# Side-chain requirements of a minibinder against serine acetyltransferase

A phenylalanine projecting from a loop was the most distinctive residue of the site studied on bacterial serine acetyltransferase, an enzyme of cysteine biosynthesis. In the starting complex, an 86-residue minibinder surrounded this ring with side chains from two helices and their connecting loop. Nothing was tested at the bench; all structures and effects on binding were computed.

Target sequence: MSTNLGFTIPRHVFGPGLSIAHWGSIVVHPDVRVGKNCRIHSAVNIGVFNEKCPIIGDNVYIAPGAKLFGGIIIGNNVTIGANAVVNKDVPSNVTVGGIPAKIISENNSSGLIVKGYERACRK

Starting binder sequence: GPSGNRLLSQQILVNMLMYIMEATNRAKKEGKKAAMTYKDADKFLEFAGENETATEAEFVKFARENGFSEEFFAAKDEFMAIHMPQ

This is the structural model for those sequences.
């Protein structure tokens, strides 16, 4: 596939093992940094605000429609729920959801980062 | 009816927030007055979370009571013209 049909995901933003389940646009600012094994869905925006971008850890699951912006730090093994709007730091090993996003459980992302997505890391 | 009665869902409010954030980023690059501060964005997001729907009039009242700038309202009106035409 040589044609980019409606979104750009900068390759240098994401560490190894990125999995994209894309239907619709995904917009990620080039200064965003994301760790290993991210799983990202459609209609997600990860953007700059006031010249600061999110820094996102390893094994983060980003459900459809989520918005992440500004100078926030997202820890490792985090699940971000559908349509959540994340405007504040998120500690590792939690699930956040809602508008604004709040911690809704201490379940990490392990059940959502399946073996198939982790295979990219082994190569 | 009148424009002040248009209903704004949570998703419309979030999309409006994202639009105005982009306008703010653009204004800063151009050396112009920003439409929104971090504090404004936080208050906006709390409003969106607290209201499953709101009328445009209710939103405008909230924004004026919290001292949002004329640049904010210009960006809001631009969003409404594009995404909520009559």
């Amino acid at each position: 596939m040589s044609t980019n049909l409606g979104f750009t995901i900068p390759r240098h933003v994401f560490g190894p093992g990125l999995s994209i389940a894309h239907w619709g646009s995904i917009v990620v600012h080039p200064d965003v940094r994301v760790g290993k094994n991210c799983r990202i869905h459609s209609a997600v925006n990860i953007g700059v605000f006031n010249e600061k971008c999110p820094i996102i850890g390893d094994n983060v699951y980003i459900a459809p429609g989520a918005k992440l912006f500004g100078g926030i730090i997202i820890g490792n093994n985090v699940t971000i729920g559908a349509n959540a709007v994340v405007n504040k730091d998120v500690p590792s090993n939690v699930t956040v959801g809602g508008i604004p996003a709040k911690i809704i459980s201490e379940n990490n992302s392990s059940g959502l980062i399946v073996k198939g997505y982790e295979r990219a890391c082994r190569k | 009816g009148p424009s002040g009665n248009r209903l704004l869902s949570q998703q419309i409010l979030v999309n409006m927030l994202m639009y105005i954030m982009e306008a703010t980023n653009r204004a800063k690059k151009e050396g112009k007055k920003a439409a929104m501060t971090y504090k404004d964005a936080d208050k906006f997001l709390e409003f969106a979370g607290e209201n499953e729907t709101a009328t445009e009039a209710e939103f405008v009242k909230f924004a004026r009571e919290n001292g949002f700038s004329e640049e904010f309202f210009a960006a809001k009106d631009e969003f409404m013209a594009i995404h909520m035409p009559q």

That ring, target Phe49, lay in a loop with Val48 and Asn50, close to Phe69 on a strand. The binder's first helix ran along these residues, while its second reached from Phe49 to a patch comprising target Val85, Asn87, Ile99 and Pro100. Each candidate was made from, and compared with, the best design so far, here called the current lead.

## Hydrophobic contacts of the two helices

The first candidate carried A48V, in the second helix, where binder Ala48 only grazed target Ile99. The modeled complex suggested that the edit tightened binding relative to the starting design, and it was carried forward. The new valine rested against Ile99, although binder Leu45 lost its own contact with that residue. The branched hydrocarbon probably filled space that a methyl group had left open.

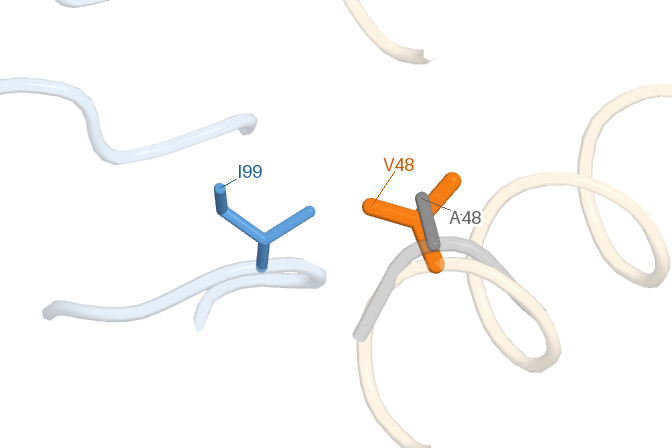
Binder edit A48V beside target Ile99, with the old side chain in gray, the new one in orange and the target in blue. The close-ups each come from a single predicted structure, whose polar contacts are dashed; the discussion ignores those that don't recur across predictions.

The edit M21P replaced a first-helix methionine that lay against target Phe49 and Phe69. In the computational screen, it was predicted to weaken binding greatly. Pro21 merely brushed target Val48, while binder Thr24 lost Phe49 and binder Asn25 lost its hold on target Val48. Proline lacks the amide hydrogen needed within a helix, so it may have distorted this segment as well as removing the contact with both rings.

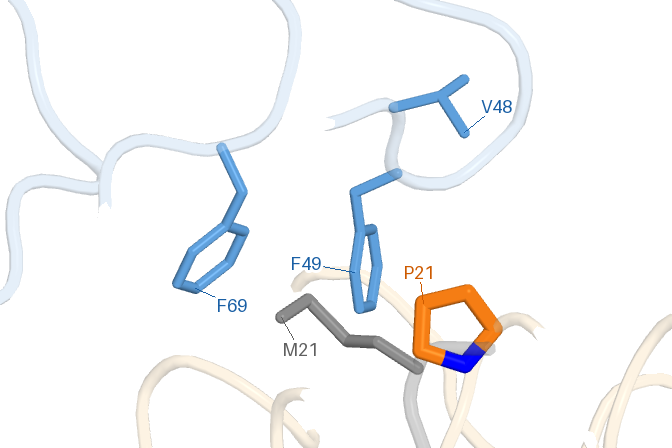
Binder edit M21P with target Val48, Phe49 and Phe69.

In the second helix, L45Y changed a leucine nestled among target Phe69, Val85, Asn87 and Pro100. The predicted affinity trailed that of the current lead by a wide margin. The candidate could not be placed reliably on the target, so its contacts were unknown. A long, rigid phenol may simply have been too large for a hollow that accommodated leucine.

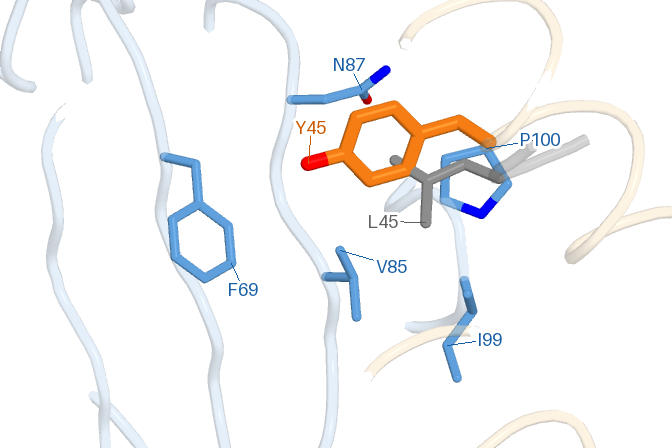
Binder edit L45Y with target Phe69, Val85, Asn87, Ile99 and Pro100.

With M21F, an aromatic ring took the place of the binder methionine touching target Phe49 and Phe69. Modeling suggested that this loosened binding considerably. Phe21 still met both rings, but binder Leu17, Met18 and Ala41 parted from target Phe69, Asn45 and Phe49, respectively. The likely cause was crowding, since a rigid ring cannot bend around its partners as methionine can.

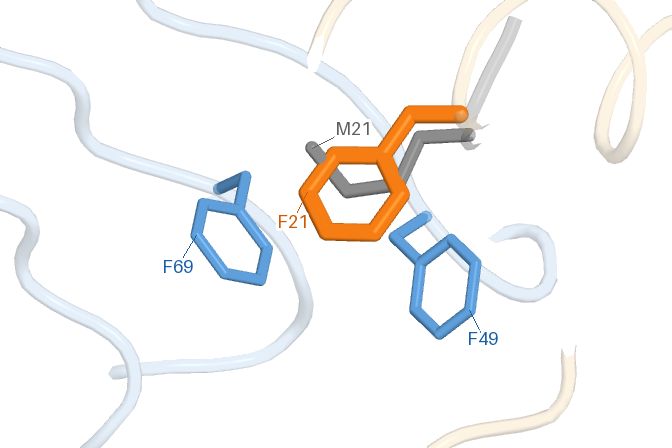
Binder edit M21F with target Phe49 and Phe69.

## Along the target's phenylalanine loop

The edit K28R exchanged one basic residue for another in the first helix, where Lys28 formed a hydrogen bond with target Asn50. The screen predicted weaker binding. Arg28 kept both the positive charge and the bond to Asn50, so the contacts did not explain the loss.

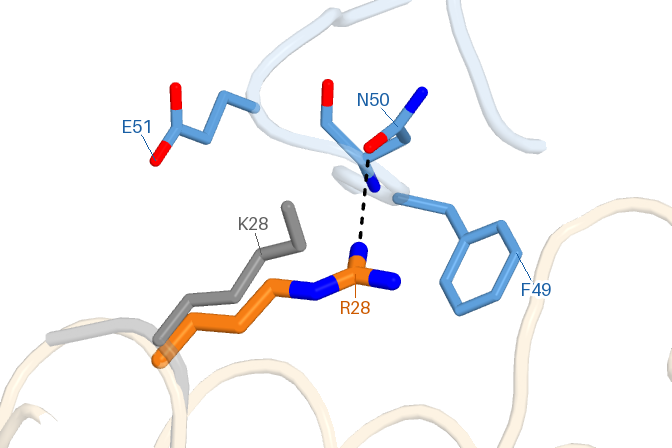
Binder edit K28R with target Phe49, Asn50 and Glu51.

One helical turn earlier, N25I replaced an asparagine that touched target Val48 and hydrogen-bonded to its backbone. The computed affinity fell below that of the current lead. Ile25 stayed against the valine, but its side chain could not form the bond. Hydrogen bonds also disappeared between binder Lys28 and target Asn50, and between binder Tyr38 and the target backbone at Phe49 and Gly71. The asparagine amide probably satisfied an exposed backbone group and helped align the binder with the loop.

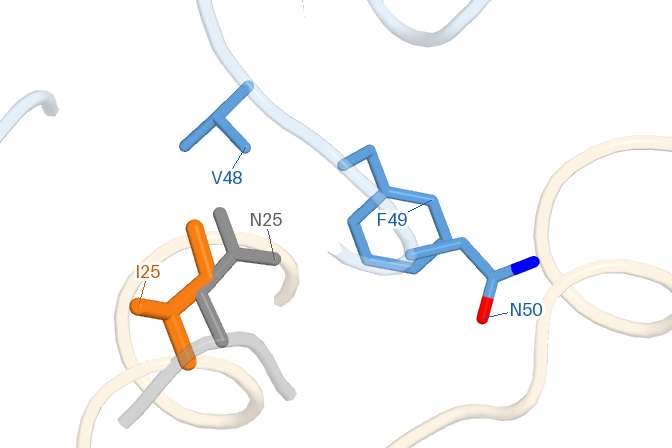
Binder edit N25I with target Val48, Phe49 and Asn50.

## The binder's connecting loop and flanking helices

The edit A35P altered a binder loop residue that had no persistent contact with the target. The modeled complex pointed to looser binding. Pro35 was likewise out of contact, but binder Tyr38 lost its hydrogen bonds to the backbone of target Phe49 and Gly71. By restricting the loop's geometry, proline may have shifted the start of the second helix.

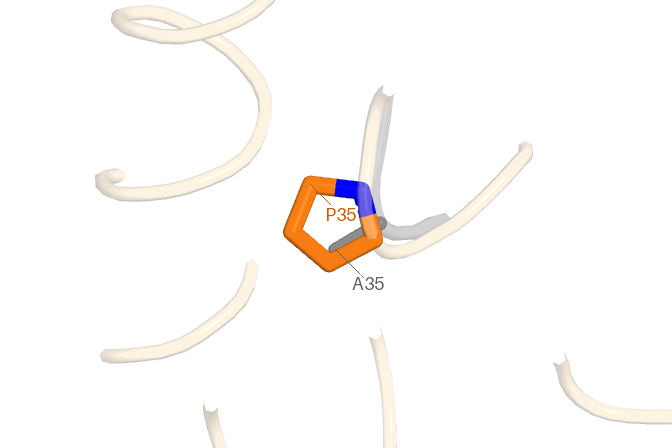
Binder edit A35P, with no target residue near enough to be drawn.

The next candidate combined M36P, at a loop methionine touching target Phe49, with V48I, at the binder valine touching target Ile99. Together they were predicted to weaken binding. Ile48 remained against Ile99, whereas Pro36 made no lasting contact. Binder Thr24 also left Phe49, binder Tyr38 lost its bond to that residue's backbone, and binder Met18 left target Asn45. The losses around Phe49 made the proline a plausible cause, but neither edit was examined alone.

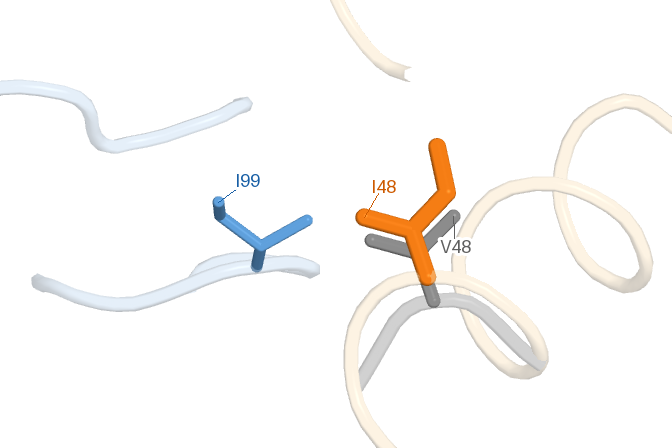
Binder edit V48I with target Ile99.

The edit V48N placed a polar amide where the binder's valine met target Ile99. Its expected affinity was lower than the current lead's. Asn48 still reached Ile99, but an isoleucine side chain offers no hydrogen bond to repay an amide for shedding water. Together with A48V, this suggested that the position needed both reach and nonpolar character.

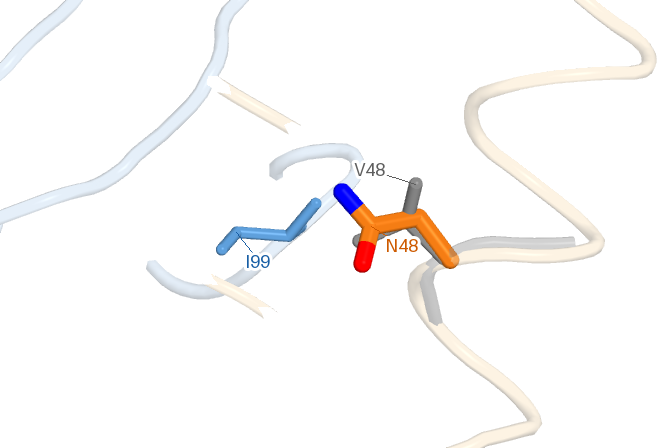
Binder edit V48N with target Ile99.

## Around the target's aromatic pair

The edit M21A shortened to a methyl group the binder side chain that spanned target Phe49 and Phe69. The model indicated that binding loosened. Ala21 retained Phe49 but no longer reached Phe69, and binder Lys28 gained a contact with target Glu51. That peripheral gain presumably could not offset the poorer coverage of the rings.

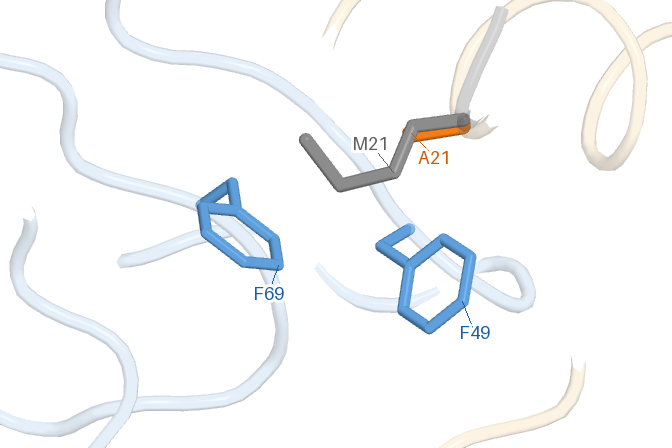
Binder edit M21A with target Phe49 and Phe69.

Two second-helix edits, Y38E and A41M, were then made together. Binder Tyr38 had touched target Phe49, Asn50 and Gly70 and hydrogen-bonded to the backbone of Phe49 and Gly71, while binder Ala41 had touched only Phe49. In the screen, the pair was predicted to strengthen binding, and both joined A48V in the current lead.

Glu38 kept only the contact with target Phe49, but Met41 extended across Phe49 and Phe69. Binder Gly49 gained a main-chain hydrogen bond with the backbone of target Ile99, and binder Leu17 withdrew from Phe69. Fuller burial of the rings by a flexible side chain may have outweighed the tyrosine's lost bonds, although the gain could not be assigned to either edit.

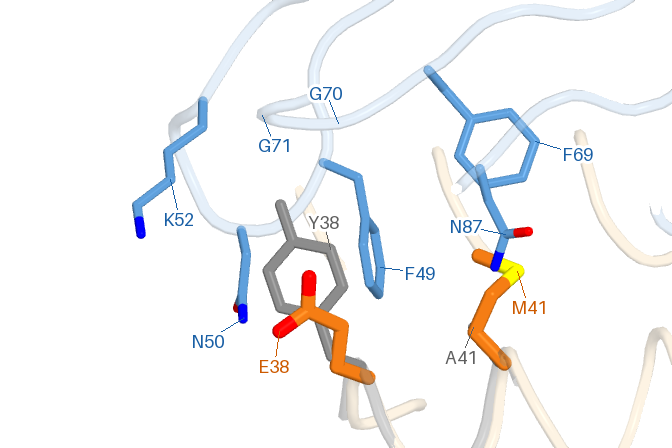
Binder edits Y38E and A41M with target Phe49, Asn50, Lys52, Phe69, Gly70, Gly71 and Asn87.

## Polar margins of the site

The edit N15Y introduced a ring at a first-helix position where asparagine had no stable target partner. The predicted affinity roughly equaled that of the current lead, which was retained. Tyr15 only skimmed target Lys67, probably burying too little surface to matter.

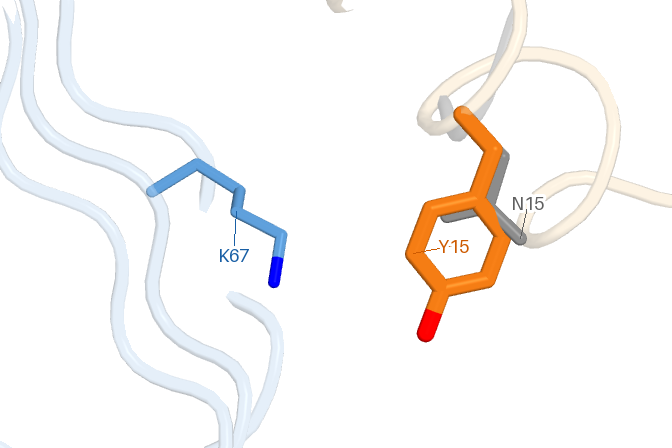
Binder edit N15Y with target Lys67.

Another candidate paired N25L with D42Q. Binder Asn25 had lain against target Val48 and bonded to its backbone, while binder Asp42 had formed a hydrogen bond with target Asn87 and a salt bridge with target Lys88. The modeled complex suggested much looser binding. Leu25 touched the valine without bonding to it, and the neutral Gln42 lost the salt bridge and scarcely reached Asn87. Binder Thr24 also lost target Phe49, and binder Gly49 its bond to target Ile99. Removing polar anchors from both helices probably explained the decline, in keeping with N25I, though each edit's share was unresolved.

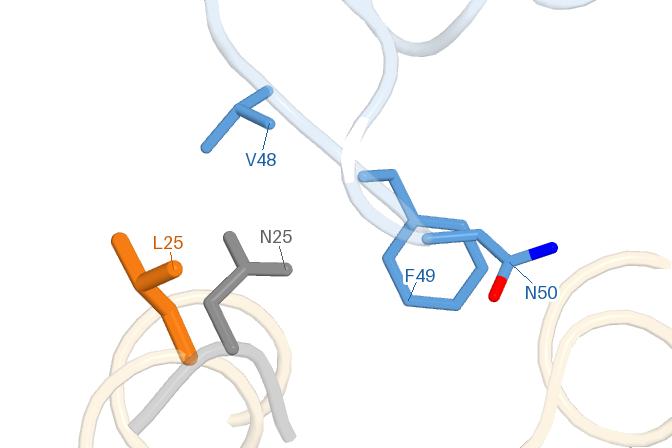
Binder edit N25L with target Val48, Phe49 and Asn50.

## The middle of the first helix

The edit M21I put a branched side chain in place of the methionine adjoining target Phe49 and Phe69. It was predicted to leave binding essentially unchanged and was not adopted. Ile21 contacted both rings, although binder Met18 lost target Asn45 and binder Gly49 lost its bond to target Ile99. An aliphatic residue of similar volume appeared to be an adequate substitute.

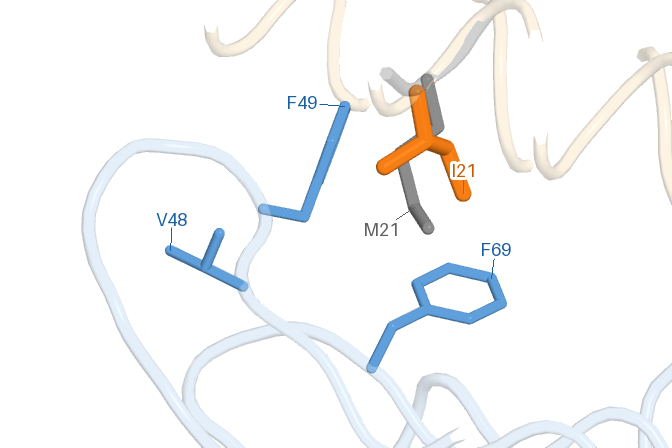
Binder edit M21I with target Val48, Phe49 and Phe69.

With M21V, a smaller branched residue replaced the same methionine at the target's two rings. The computed affinity was about level with the current lead's, and methionine was kept. Val21 touched target Phe49 but not Phe69. Alanine had lost the same contact and fared worse, but in a design without binder Met41. Either valine's extra bulk or the coverage of Phe69 by Met41 could have accounted for the difference.

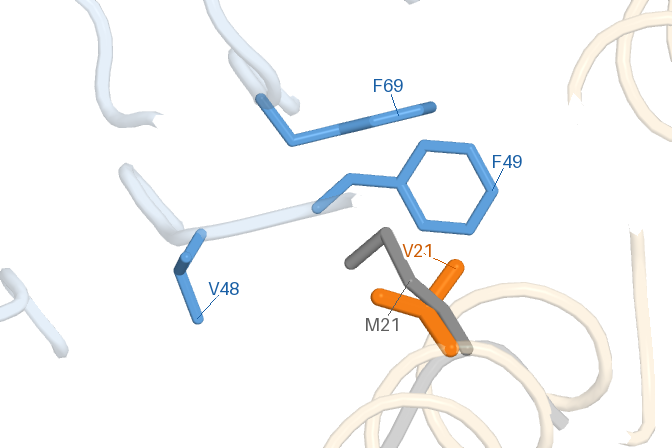
Binder edit M21V with target Val48, Phe49 and Phe69.

The following candidate joined M16I to M21I; binder Met16 had no regular target contact, whereas Met21 met target Phe49 and Phe69. Modeling suggested no appreciable change in binding, and neither edit was kept. Ile16 stayed clear of the target and Ile21 again touched both rings. The resemblance to M21I alone implied that the change at position 16 mattered little.

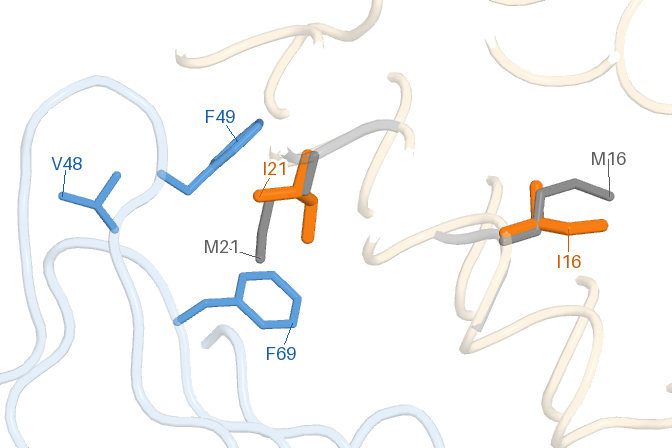
Binder edits M21I and M16I with target Val48, Phe49 and Phe69.

The edits M18Y and M21W made two binder methionines aromatic. Met18 had lain across target Asn45, Lys67 and Phe69, and Met21 across Phe49 and Phe69. The screen predicted far weaker binding. Tyr18 hydrogen-bonded to Asn45 and kept Lys67 but lost Phe69. Trp21 touched target Gly47, Val48 and both rings and bonded to the valine's backbone, while binder Gly49 lost its bond to target Ile99. These contacts did not readily explain so large a decline. As with M21F, rigid bulk may have disturbed the seating of the helices, although the two edits were not separated.

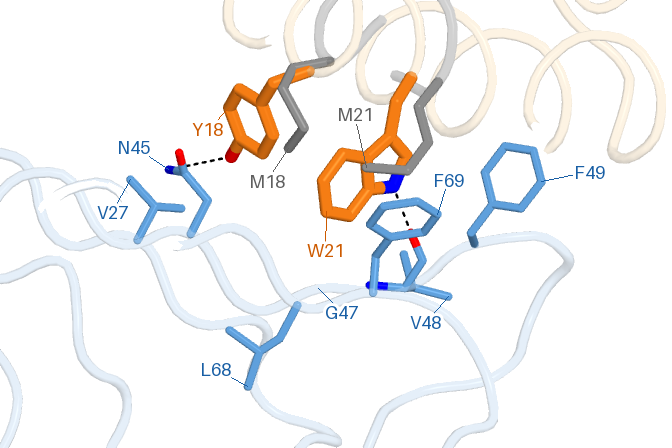
Binder edits M21W and M18Y with target residues including Asn45, Gly47, Val48, Phe49 and Phe69.

The edit Y19H changed a first-helix tyrosine that made no sustained contact with the target. The expected affinity approximately matched that of the current lead, which stayed in place. His19 also remained outside the interface. The bond between binder Gly49 and target Ile99 disappeared, suggesting, as with M21I, that it contributed little.

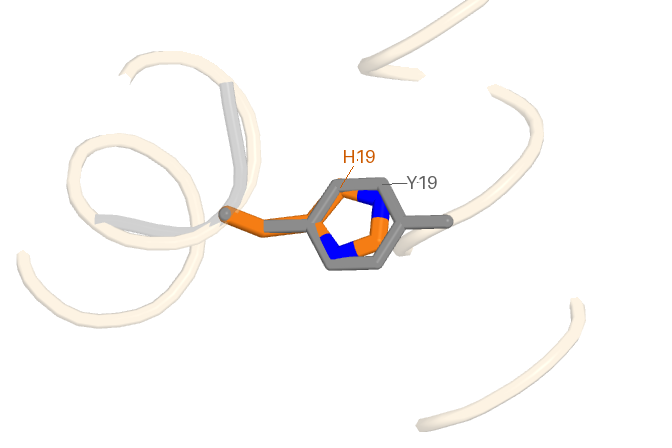
Binder edit Y19H, with no target residue close enough to be shown.

## The interface as a whole

The best design overall carried Y38E, A41M and A48V. It was predicted to bind far better than the starting design, and its interface was modeled with confidence.

Final binder sequence: GPSGNRLLSQQILVNMLMYIMEATNRAKKEGKKAAMTEKDMDKFLEFVGENETATEAEFVKFARENGFSEEFFAAKDEFMAIHMPQ

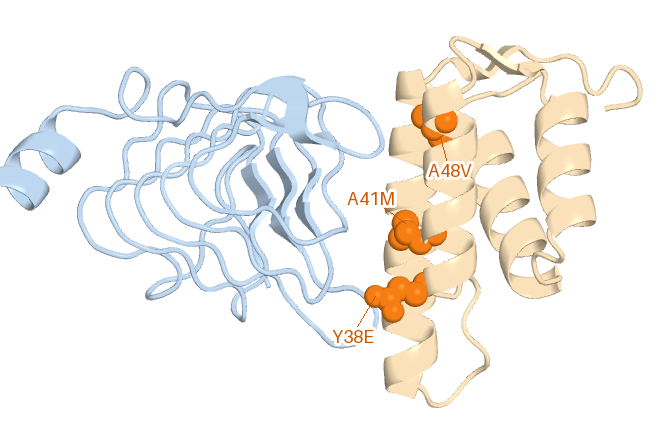
The whole final complex, with the target in pale blue, the binder in pale orange and the side chains changed by Y38E, A41M and A48V as orange spheres.

The predictions favored a binder that covered target Phe49 and Phe69 with nonpolar, nonaromatic side chains. Binder Met18, Met21 and Met41 supplied this surface, while Thr24, Met36 and Glu38 completed the enclosure of Phe49; Glu38 and Met41 were supported only as a pair. With that pair present, position 21 also accepted isoleucine or valine. At the target's second patch, the models preferred leucine at binder position 45, against Val85 and Pro100, and valine at position 48, against Ile99.

Around this core, the favored polar partners were binder Asn25 for the backbone of target Val48, Lys28 for target Asn50 and, on less direct evidence, Asp42 for target Asn87 and Lys88. The edits at binder positions 15, 16 and 19 made little predicted difference. The predictions argued against proline in the first helix or connecting loop, alanine at position 21, a polar amide at position 48 and hydrocarbon replacements for Asn25, and they weighed heavily against aromatic rings at positions 21 and 45.